On this target, a UPF0033 domain-containing protein from Actinomycetota, the binder covers a largely helical surface with adjoining loops, where nonpolar side chains lie among charged ones. All structures and outcomes here come from computation, and real binding may differ.

Target sequence: MVPPDAALIELDERGSLCPAPVIALGRAMAARPDGGLHIELLADDPAAQYDVPAWCRMKSATLVSQTELPDGSGFRFEIRV

Starting binder, a 78-residue minibinder: SPKIKIKLSRKQLLRLYESMMEMEDELIEDDIEDIVGIVREEARESPGEVVIELTDDPEENFKEIAKVAKKVKEEEEQ

Predicted starting complex, target first:
Amino acid sequence: MVPPDAALIELDERGSLCPAPVIALGRAMAARPDGGLHIELLADDPAAQYDVPAWCRMKSATLVSQTELPDGSGFRFEIRV
Amino acid sequence: SPKIKIKLSRKQLLRLYESMMEMEDELIEDDIEDIVGIVREEARESPGEVVIELTDDPEENFKEIAKVAKKVKEEEEQ
């Protein structure tokens, strides 16, 4: 049995304007455990659709997925660092 | 350090400045570097007409952004 490789953290930044969701990502990455970190970020500022991918490119983080939430309340970003 | 010219839209610049001012007491140098980095990445893909000059010094970059943003805000209030 293989243990999980990375910790999972959930960040809910709905209601916050960019760049606040990206600052939350940066702070989570700075606290990253040795095994890596899997982040689920929720955001509803339309600018997050541009800022989050840009952050991922800048940090060489993997943007695994970007989807709209099923209830229409925003976006879900799945990121591995 | 060499300066790098970045061309932003007015909207991008004002959004950046207002976000930085709103979070001023909570920001650390790493946060400022991340904000500037995102703006560079976005401006690379969608250049605007407003020019700012950035260096490796986060505090100088914040002052440059604030200086140019104040001019843009004054122009938009007319």

Substitutions are always in the binder. Each variant is compared with the reference, the best design so far, which remains in place until a variant beats it.

## Variant 1

Binder Glu41, in helix 2, touches target Ala54 and Met58 and forms a salt bridge with Arg57. Evaluate E41Y: is the predicted binder better, worse or equivalent?

Result: Worse. The model finds no reliable pose, perhaps because tyrosine adds bulk and gives up the charge pairing.

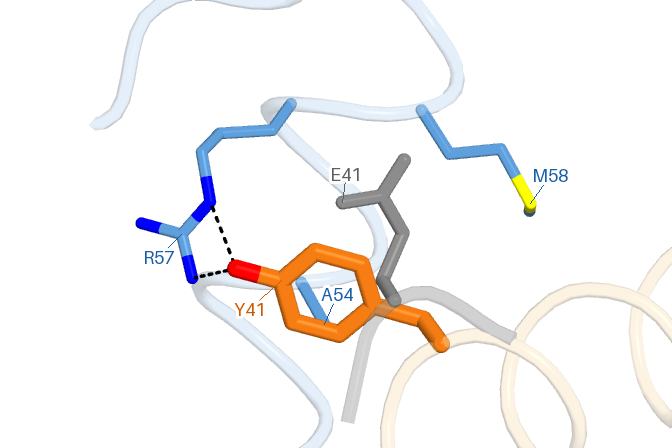
E41Y near target Ala54, Arg57 and Met58, with the old side chain gray, the new one orange and target residues blue. The close-ups each come from a single predicted structure, whose polar contacts are dashed; the discussion ignores those that don't recur across predictions.

## Variant 2

Leu27, in a binder loop, rests on target Ile23. How does predicted affinity change with L27R?

Result: It falls sharply, and the pose becomes uncertain. Arginine probably suits neither nonpolar Ile23 nor the target's nearby, positive Arg27.

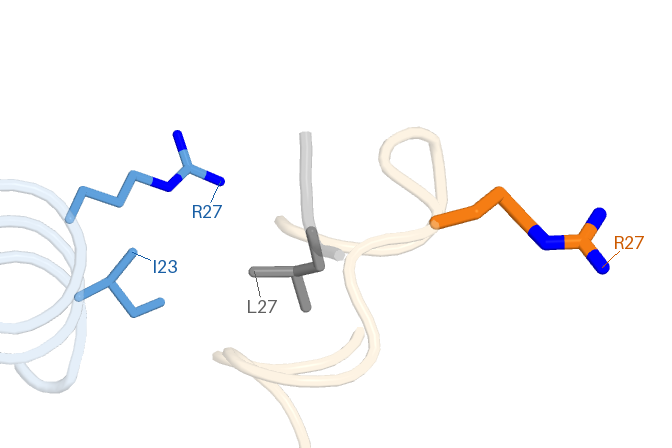
L27R overlaid on the reference pose, with target Ile23 and Arg27.

## Variant 3

Binder Asp34, in helix 2, touches target Met58 and pairs with Lys59. Binder Ile28 grazes target Arg27, and Leu54 makes no steady contact. Would you expect I28D, D34Y and L54F to loosen the modelled hold?

Result: Yes, greatly. No dependable pose emerges. Tyrosine may crowd the interface, but its effect is not isolated.

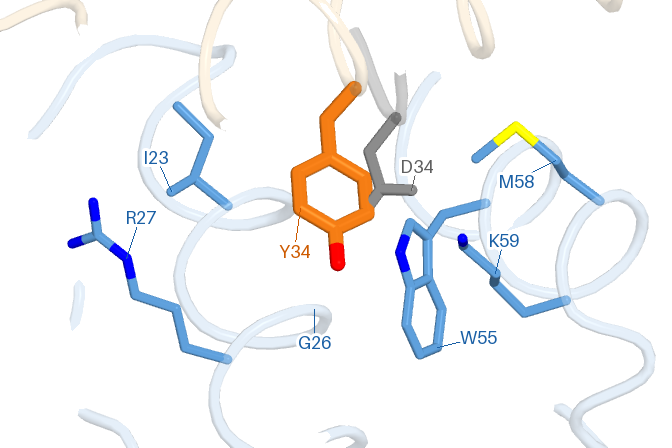
D34Y with target Ile23, Trp55, Met58 and Lys59.

## Variant 4

Ile38, in binder helix 2, sits against target Val22, Asp51, Ala54 and Trp55. Binder Gly37 brushes target Met58, while Glu45 pairs with target Arg57. Do G37S, I38V and E45D give a stronger or weaker predicted binder?

Result: A much weaker one, with no trustworthy placement. The shorter side chains at 38 and 45 may fall short of their partners.

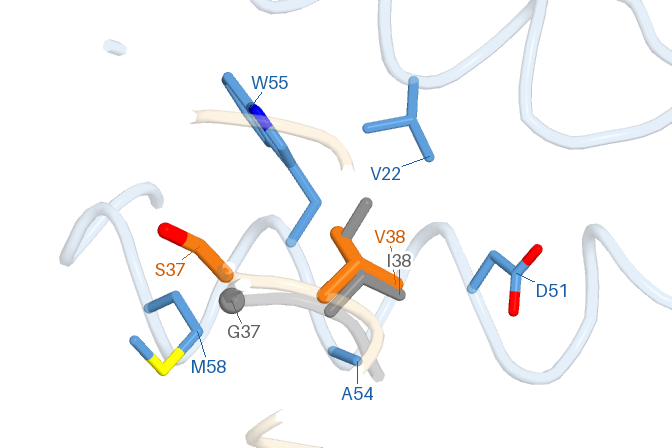
I38V and G37S with target Val22, Asp51, Ala54, Trp55 and Met58.

## Variant 5

D34Y again replaces the partner of target Met58 and Lys59, now with I32V and R44E at helix 2 positions lacking steady contacts. True or false: this combination favors predicted binding.

Result: False; it strongly disfavors it and leaves the pose unresolved. Suspicion falls on the shared D34Y, though it is never tested alone.

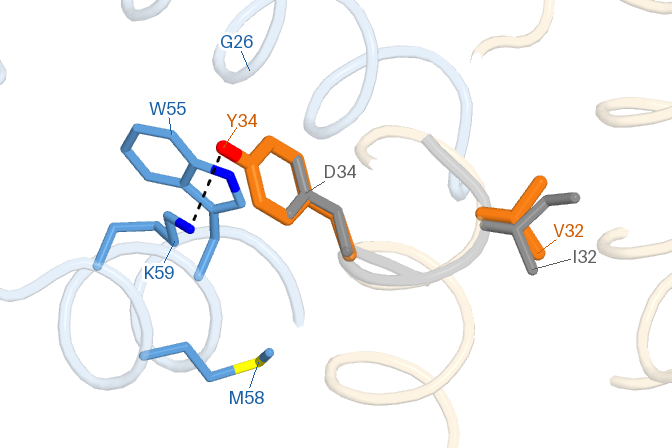
D34Y and I32V with target Gly26, Trp55, Met58 and Lys59.

## Variant 6

In helix 1, binder Arg15 touches target Ala47 and pairs with Asp51, and binder Glu26 hydrogen-bonds through backbone to target Arg27. Binder Glu45 pairs with target Arg57. Do R15A, E26K and E45I push predicted affinity up or down?

Result: Down, with no convincing pose. Removing two salt bridges while placing lysine near target Arg27 could explain it.

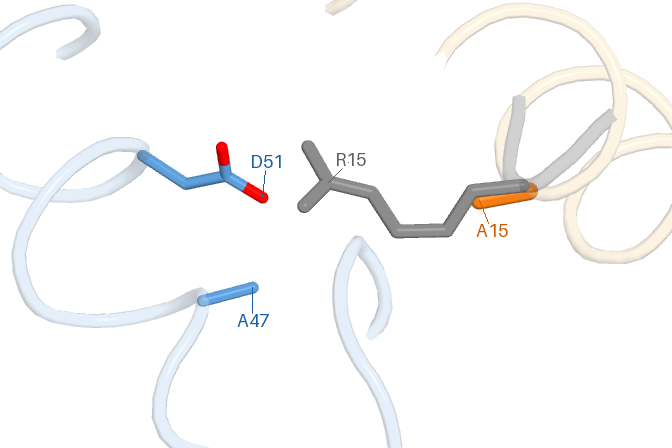
R15A superimposed on the reference pose, with target Ala47 and Asp51.

## Variant 7

I38K alone replaces the isoleucine lying against target Val22, Asp51, Ala54 and Trp55. Better, worse or equivalent in the prediction?

Result: Far worse. The binder cannot be placed with confidence. Despite the nearby Asp51, this mostly nonpolar patch probably resists burying a charge.

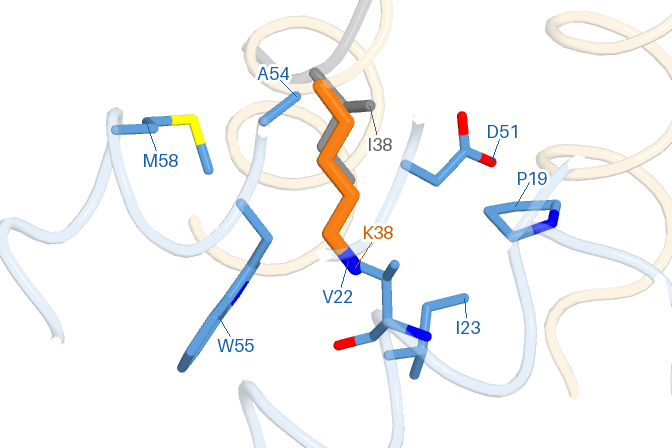
I38K laid over the reference pose, with target Val22, Asp51, Ala54 and Trp55.

## Variant 8

Binder Glu26 makes a backbone hydrogen bond to target Arg27. Describe the change in predicted affinity from E26V.

Result: It holds about steady. Valine keeps the bond, which presumably needs no particular help from the glutamate side chain.

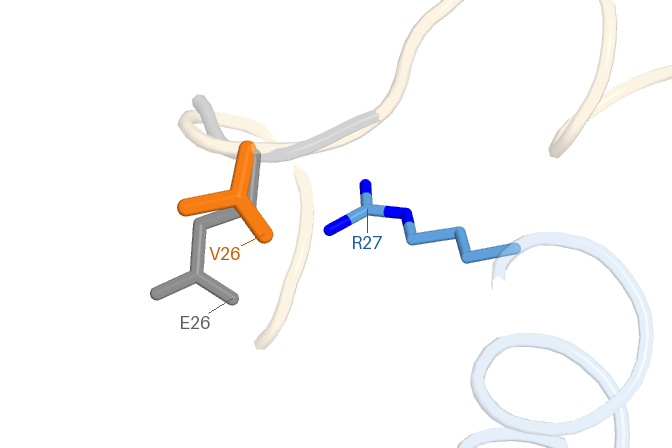
E26V beside target Arg27.

## Variant 9

Would I38M, at the position facing target Val22, Asp51, Ala54 and Trp55, loosen the predicted hold?

Result: No, it is about unchanged. Methionine keeps Val22 and Asp51 but loses the other two. A sizeable nonpolar side chain seems sufficient here.

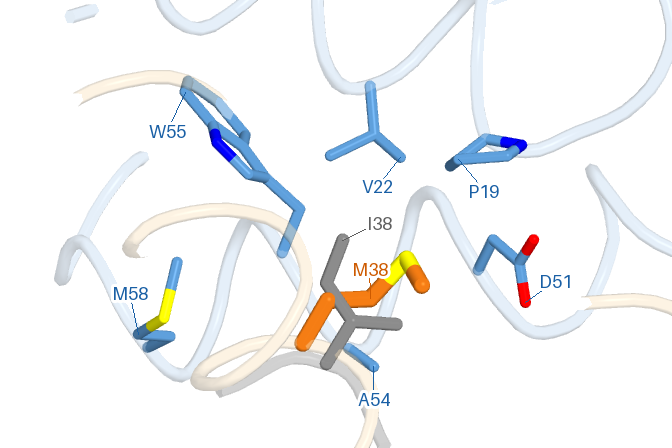
I38M with target Val22, Asp51, Ala54 and Trp55.

## Variant 10

Ser19, in binder helix 1, touches target Pro19 and hydrogen-bonds to the Cys18 backbone. S19T comes with D34P, facing target Met58 and Lys59, and I38V, facing the Val22 patch. Is the predicted binder stronger or weaker?

Result: Much weaker, without a settled pose. Proline may disrupt helix 2 and valine may underfill its site, so threonine cannot be judged.

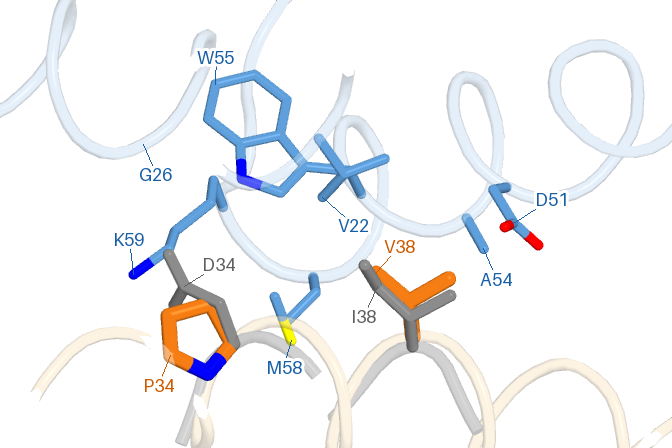
I38V and D34P overlaid on the reference pose, with target Val22, Trp55, Met58 and Lys59.

## Variant 11

Binder Arg15 touches target Ala47 and forms a salt bridge with Asp51. True or false: R15Y favors predicted binding.

Result: False; it is essentially unaffected. Tyrosine meets target Cys18 and hydrogen-bonds to Asp51, while binder Ser19 loses its bond to Cys18. The gains and losses apparently cancel.

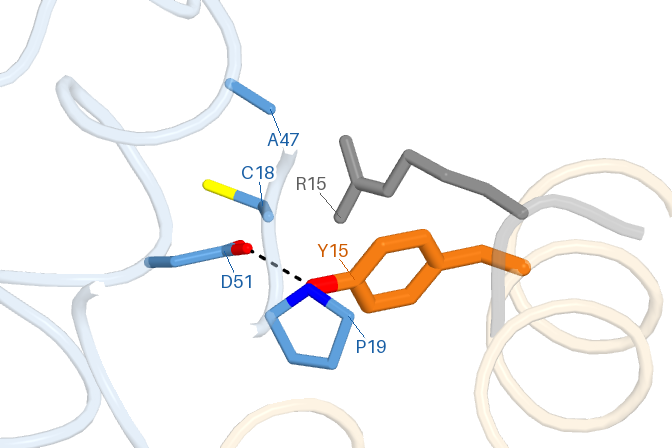
R15Y with target Cys18, Pro19, Ala47 and Asp51.

## Variant 12

Binder Glu42, in helix 2, touches target Tyr50 and the like-charged Asp51, hydrogen-bonding to the latter's backbone. E42K comes with L27Q, by target Ile23, and D34E, by Met58 and Lys59. Does predicted affinity go up or down?

Result: Down, and the pose is doubtful. Any relief of charge repulsion may be outweighed by lost packing or hydrogen bonding.

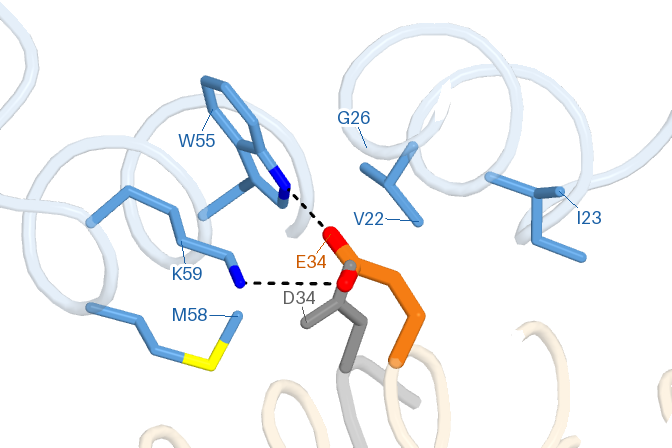
D34E with target Val22, Ile23, Trp55, Met58 and Lys59.

## Variant 13

Binder Ser19 touches target Pro19 and hydrogen-bonds to the Cys18 backbone. Evaluate S19V: better, worse or equivalent in the model?

Result: Far better, and S19V joins the reference. Valine nestles against target Leu17, Pro19 and Ala20. Binder Arg15 now reaches target Leu17 and Cys18, and binder Leu16 reaches Pro19. Nonpolar packing around this target loop seems to outweigh the losses: serine's hydrogen bond, the salt bridges of binder Arg15 and Glu41, and Asp34's contact with target Met58.

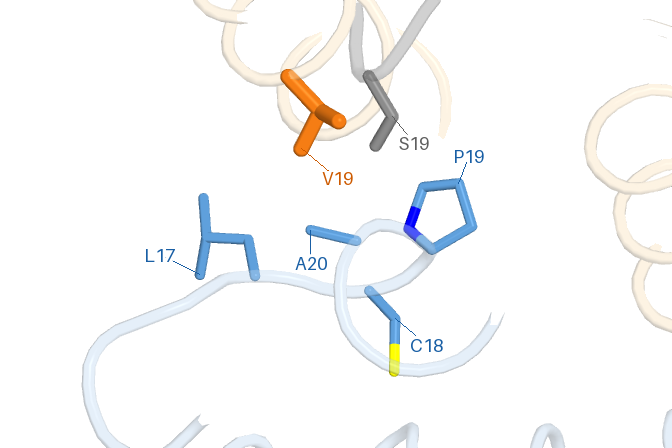
S19V with target Leu17, Cys18, Pro19 and Ala20.

## Variant 14

Binder Leu27 now only skims target Ile23 and Arg27. Binder Ile38 meets target Val22, Asp51, Ala54, Trp55 and Met58, and binder Glu41 touches target Ala54 and Tyr50, with a backbone hydrogen bond to the latter. How do L27V, I38R and E41A change predicted affinity?

Result: It falls steeply, and no reliable pose remains. A charge at 38 is the likely cause, given I38K, though the others may contribute.

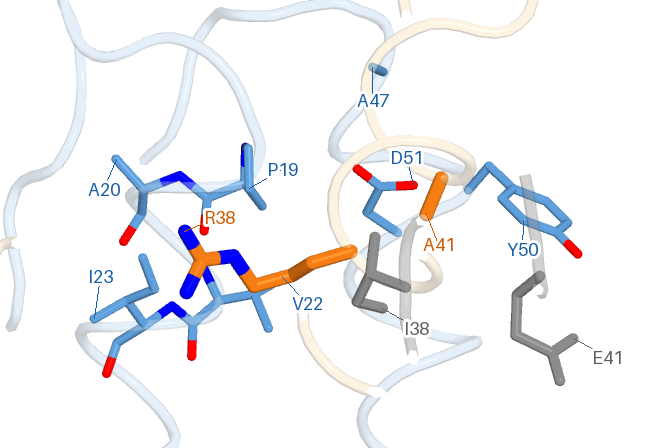
I38R and E41A superimposed on the reference pose, with target Val22, Ile23, Tyr50 and Asp51.

## Variant 15

Ser46, in the loop after binder helix 2, has no steady target contact. Would S46N loosen the predicted hold?

Result: Yes, it loosens. Asparagine grazes target Tyr50, and binder Glu41 trades its hydrogen bond to Tyr50 for a salt bridge with target Arg57. These shifts do not clearly explain the decline.

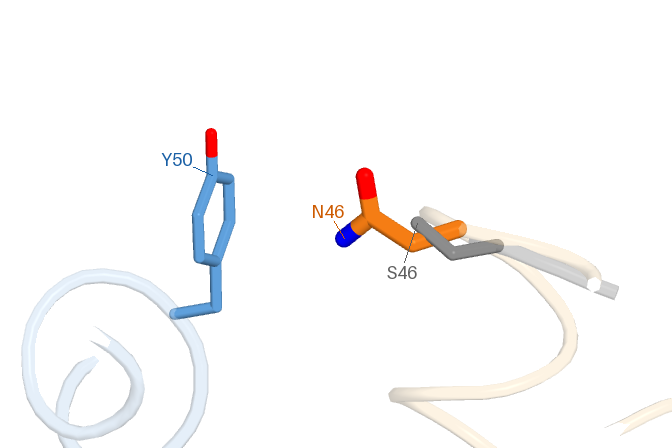
S46N beside target Tyr50.

## Variant 16

Binder Leu16 touches target Pro19, Asp34 pairs with target Lys59, and Glu45 lies against target Tyr50. Do L16I, D34I and E45Q make a stronger or weaker predicted binder?

Result: A much stronger one, and all three enter the reference. Ile16 and Gln45 keep their predecessors' contacts, while Ile34 exchanges the salt bridge for packing against target Val22, Ile23 and Trp55. Binder Ile38 shifts from target Ala54 toward Pro19, and Glu41 regains target Arg57, although binder Arg44 also nears that positive charge. Covering more nonpolar surface from position 34 is a plausible explanation, but no variant isolates it.

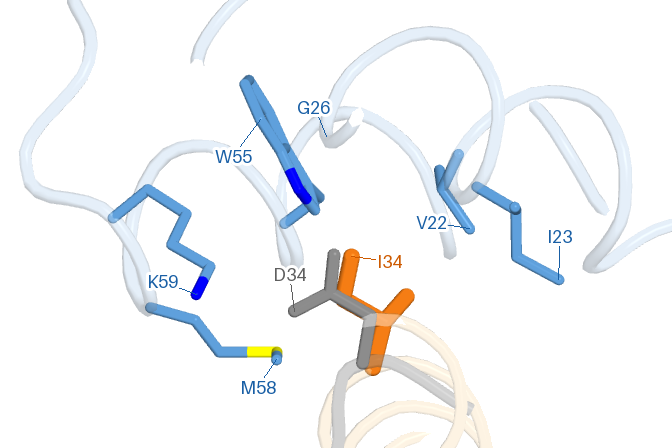
D34I with target Val22, Ile23, Trp55 and Lys59.

## Variant 17

Binder Gln12 in helix 1, Ile28 in a loop and Phe62 in helix 3 all lack steady target contacts. True or false: Q12R, I28T and F62Y favor predicted binding.

Result: False; they disfavor it. Arg12 pairs with target Asp51 and binder Arg15 with target Asp45. However, Arg15 loses target Leu17 and its hydrogen bond to the Cys18 backbone, and binder Glu42 stops packing against Asp51. The new salt bridges may not repay those losses.

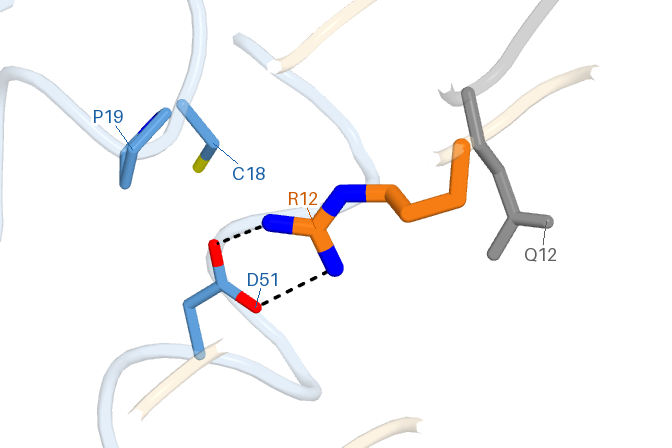
Q12R with target Cys18, Pro19 and Asp51.

## Variant 18

Q12R now comes with L8I and E49D in the binder's strands, none at a position with steady target contacts. In your opinion, does predicted affinity move up or down?

Result: Down. Arg12 again pairs with target Asp51, while binder Arg15 loses its bond to Cys18 and Glu42 its packing on Asp51. Binder Gln45 also leaves target Tyr50. The repeated pattern suggests, without proving, that Arg12 unsettles useful contacts.

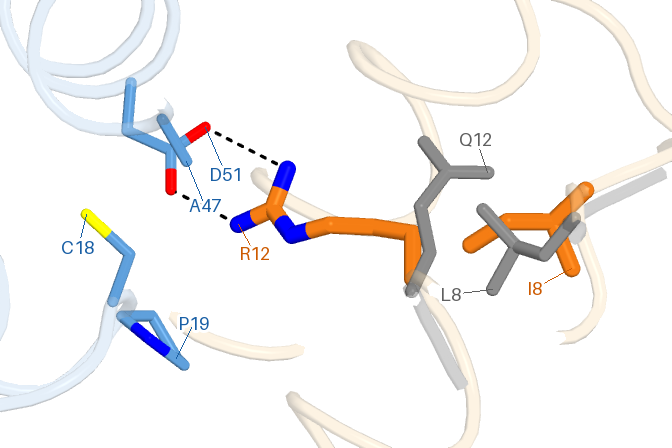
Q12R and L8I with target Cys18, Pro19, Ala47 and Asp51.

## What this target wants

The best design is variant 16, carrying L16I, S19V, D34I and E45Q. It has a confidently modelled interface and is predicted to bind far better than the start.

Final binder: SPKIKIKLSRKQLLRIYEVMMEMEDELIEDDIEIIVGIVREEARQSPGEVVIELTDDPEENFKEIAKVAKKVKEEEEQ

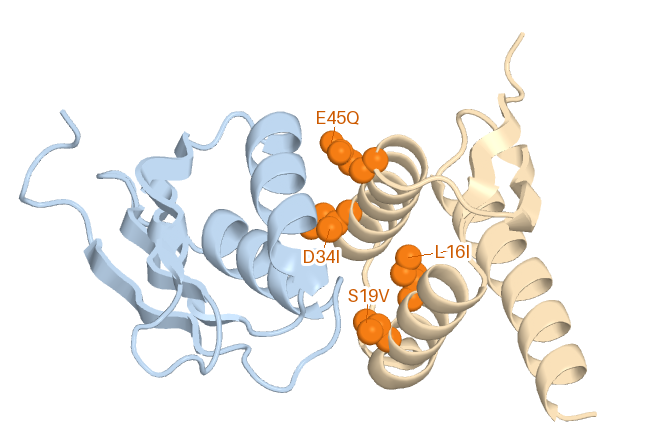
The final complex, with the target pale blue, the binder pale orange and side chains that differ from the start as orange spheres.

The predictions favor nonpolar coverage of the target from Leu17 to Ile23, extending to Trp55. The clearest evidence is for valine at binder position 19, against target Leu17, Pro19 and Ala20. Position 38 prefers isoleucine or methionine against target Val22. Isoleucine at 34 appears to suit the same patch, though it arrives with two other substitutions. Binder Ile16 adds contact with target Pro19, and Met23 and Ile35 with target Ile23.

Polar contacts frame this core: binder Arg15 with the target's Cys18 backbone, Asp31 with target Arg27, and Glu41 with target Arg57. In the starting design, position 15 tolerates tyrosine and position 26 valine.

The predictions argue against lysine at 38, arginine at 27, tyrosine at 41 and asparagine at 46. From combined substitutions only, they also caution against arginine or valine at 38, tyrosine or proline at 34, and arginine at 12. Overall, they favor close nonpolar packing over additional salt bridges.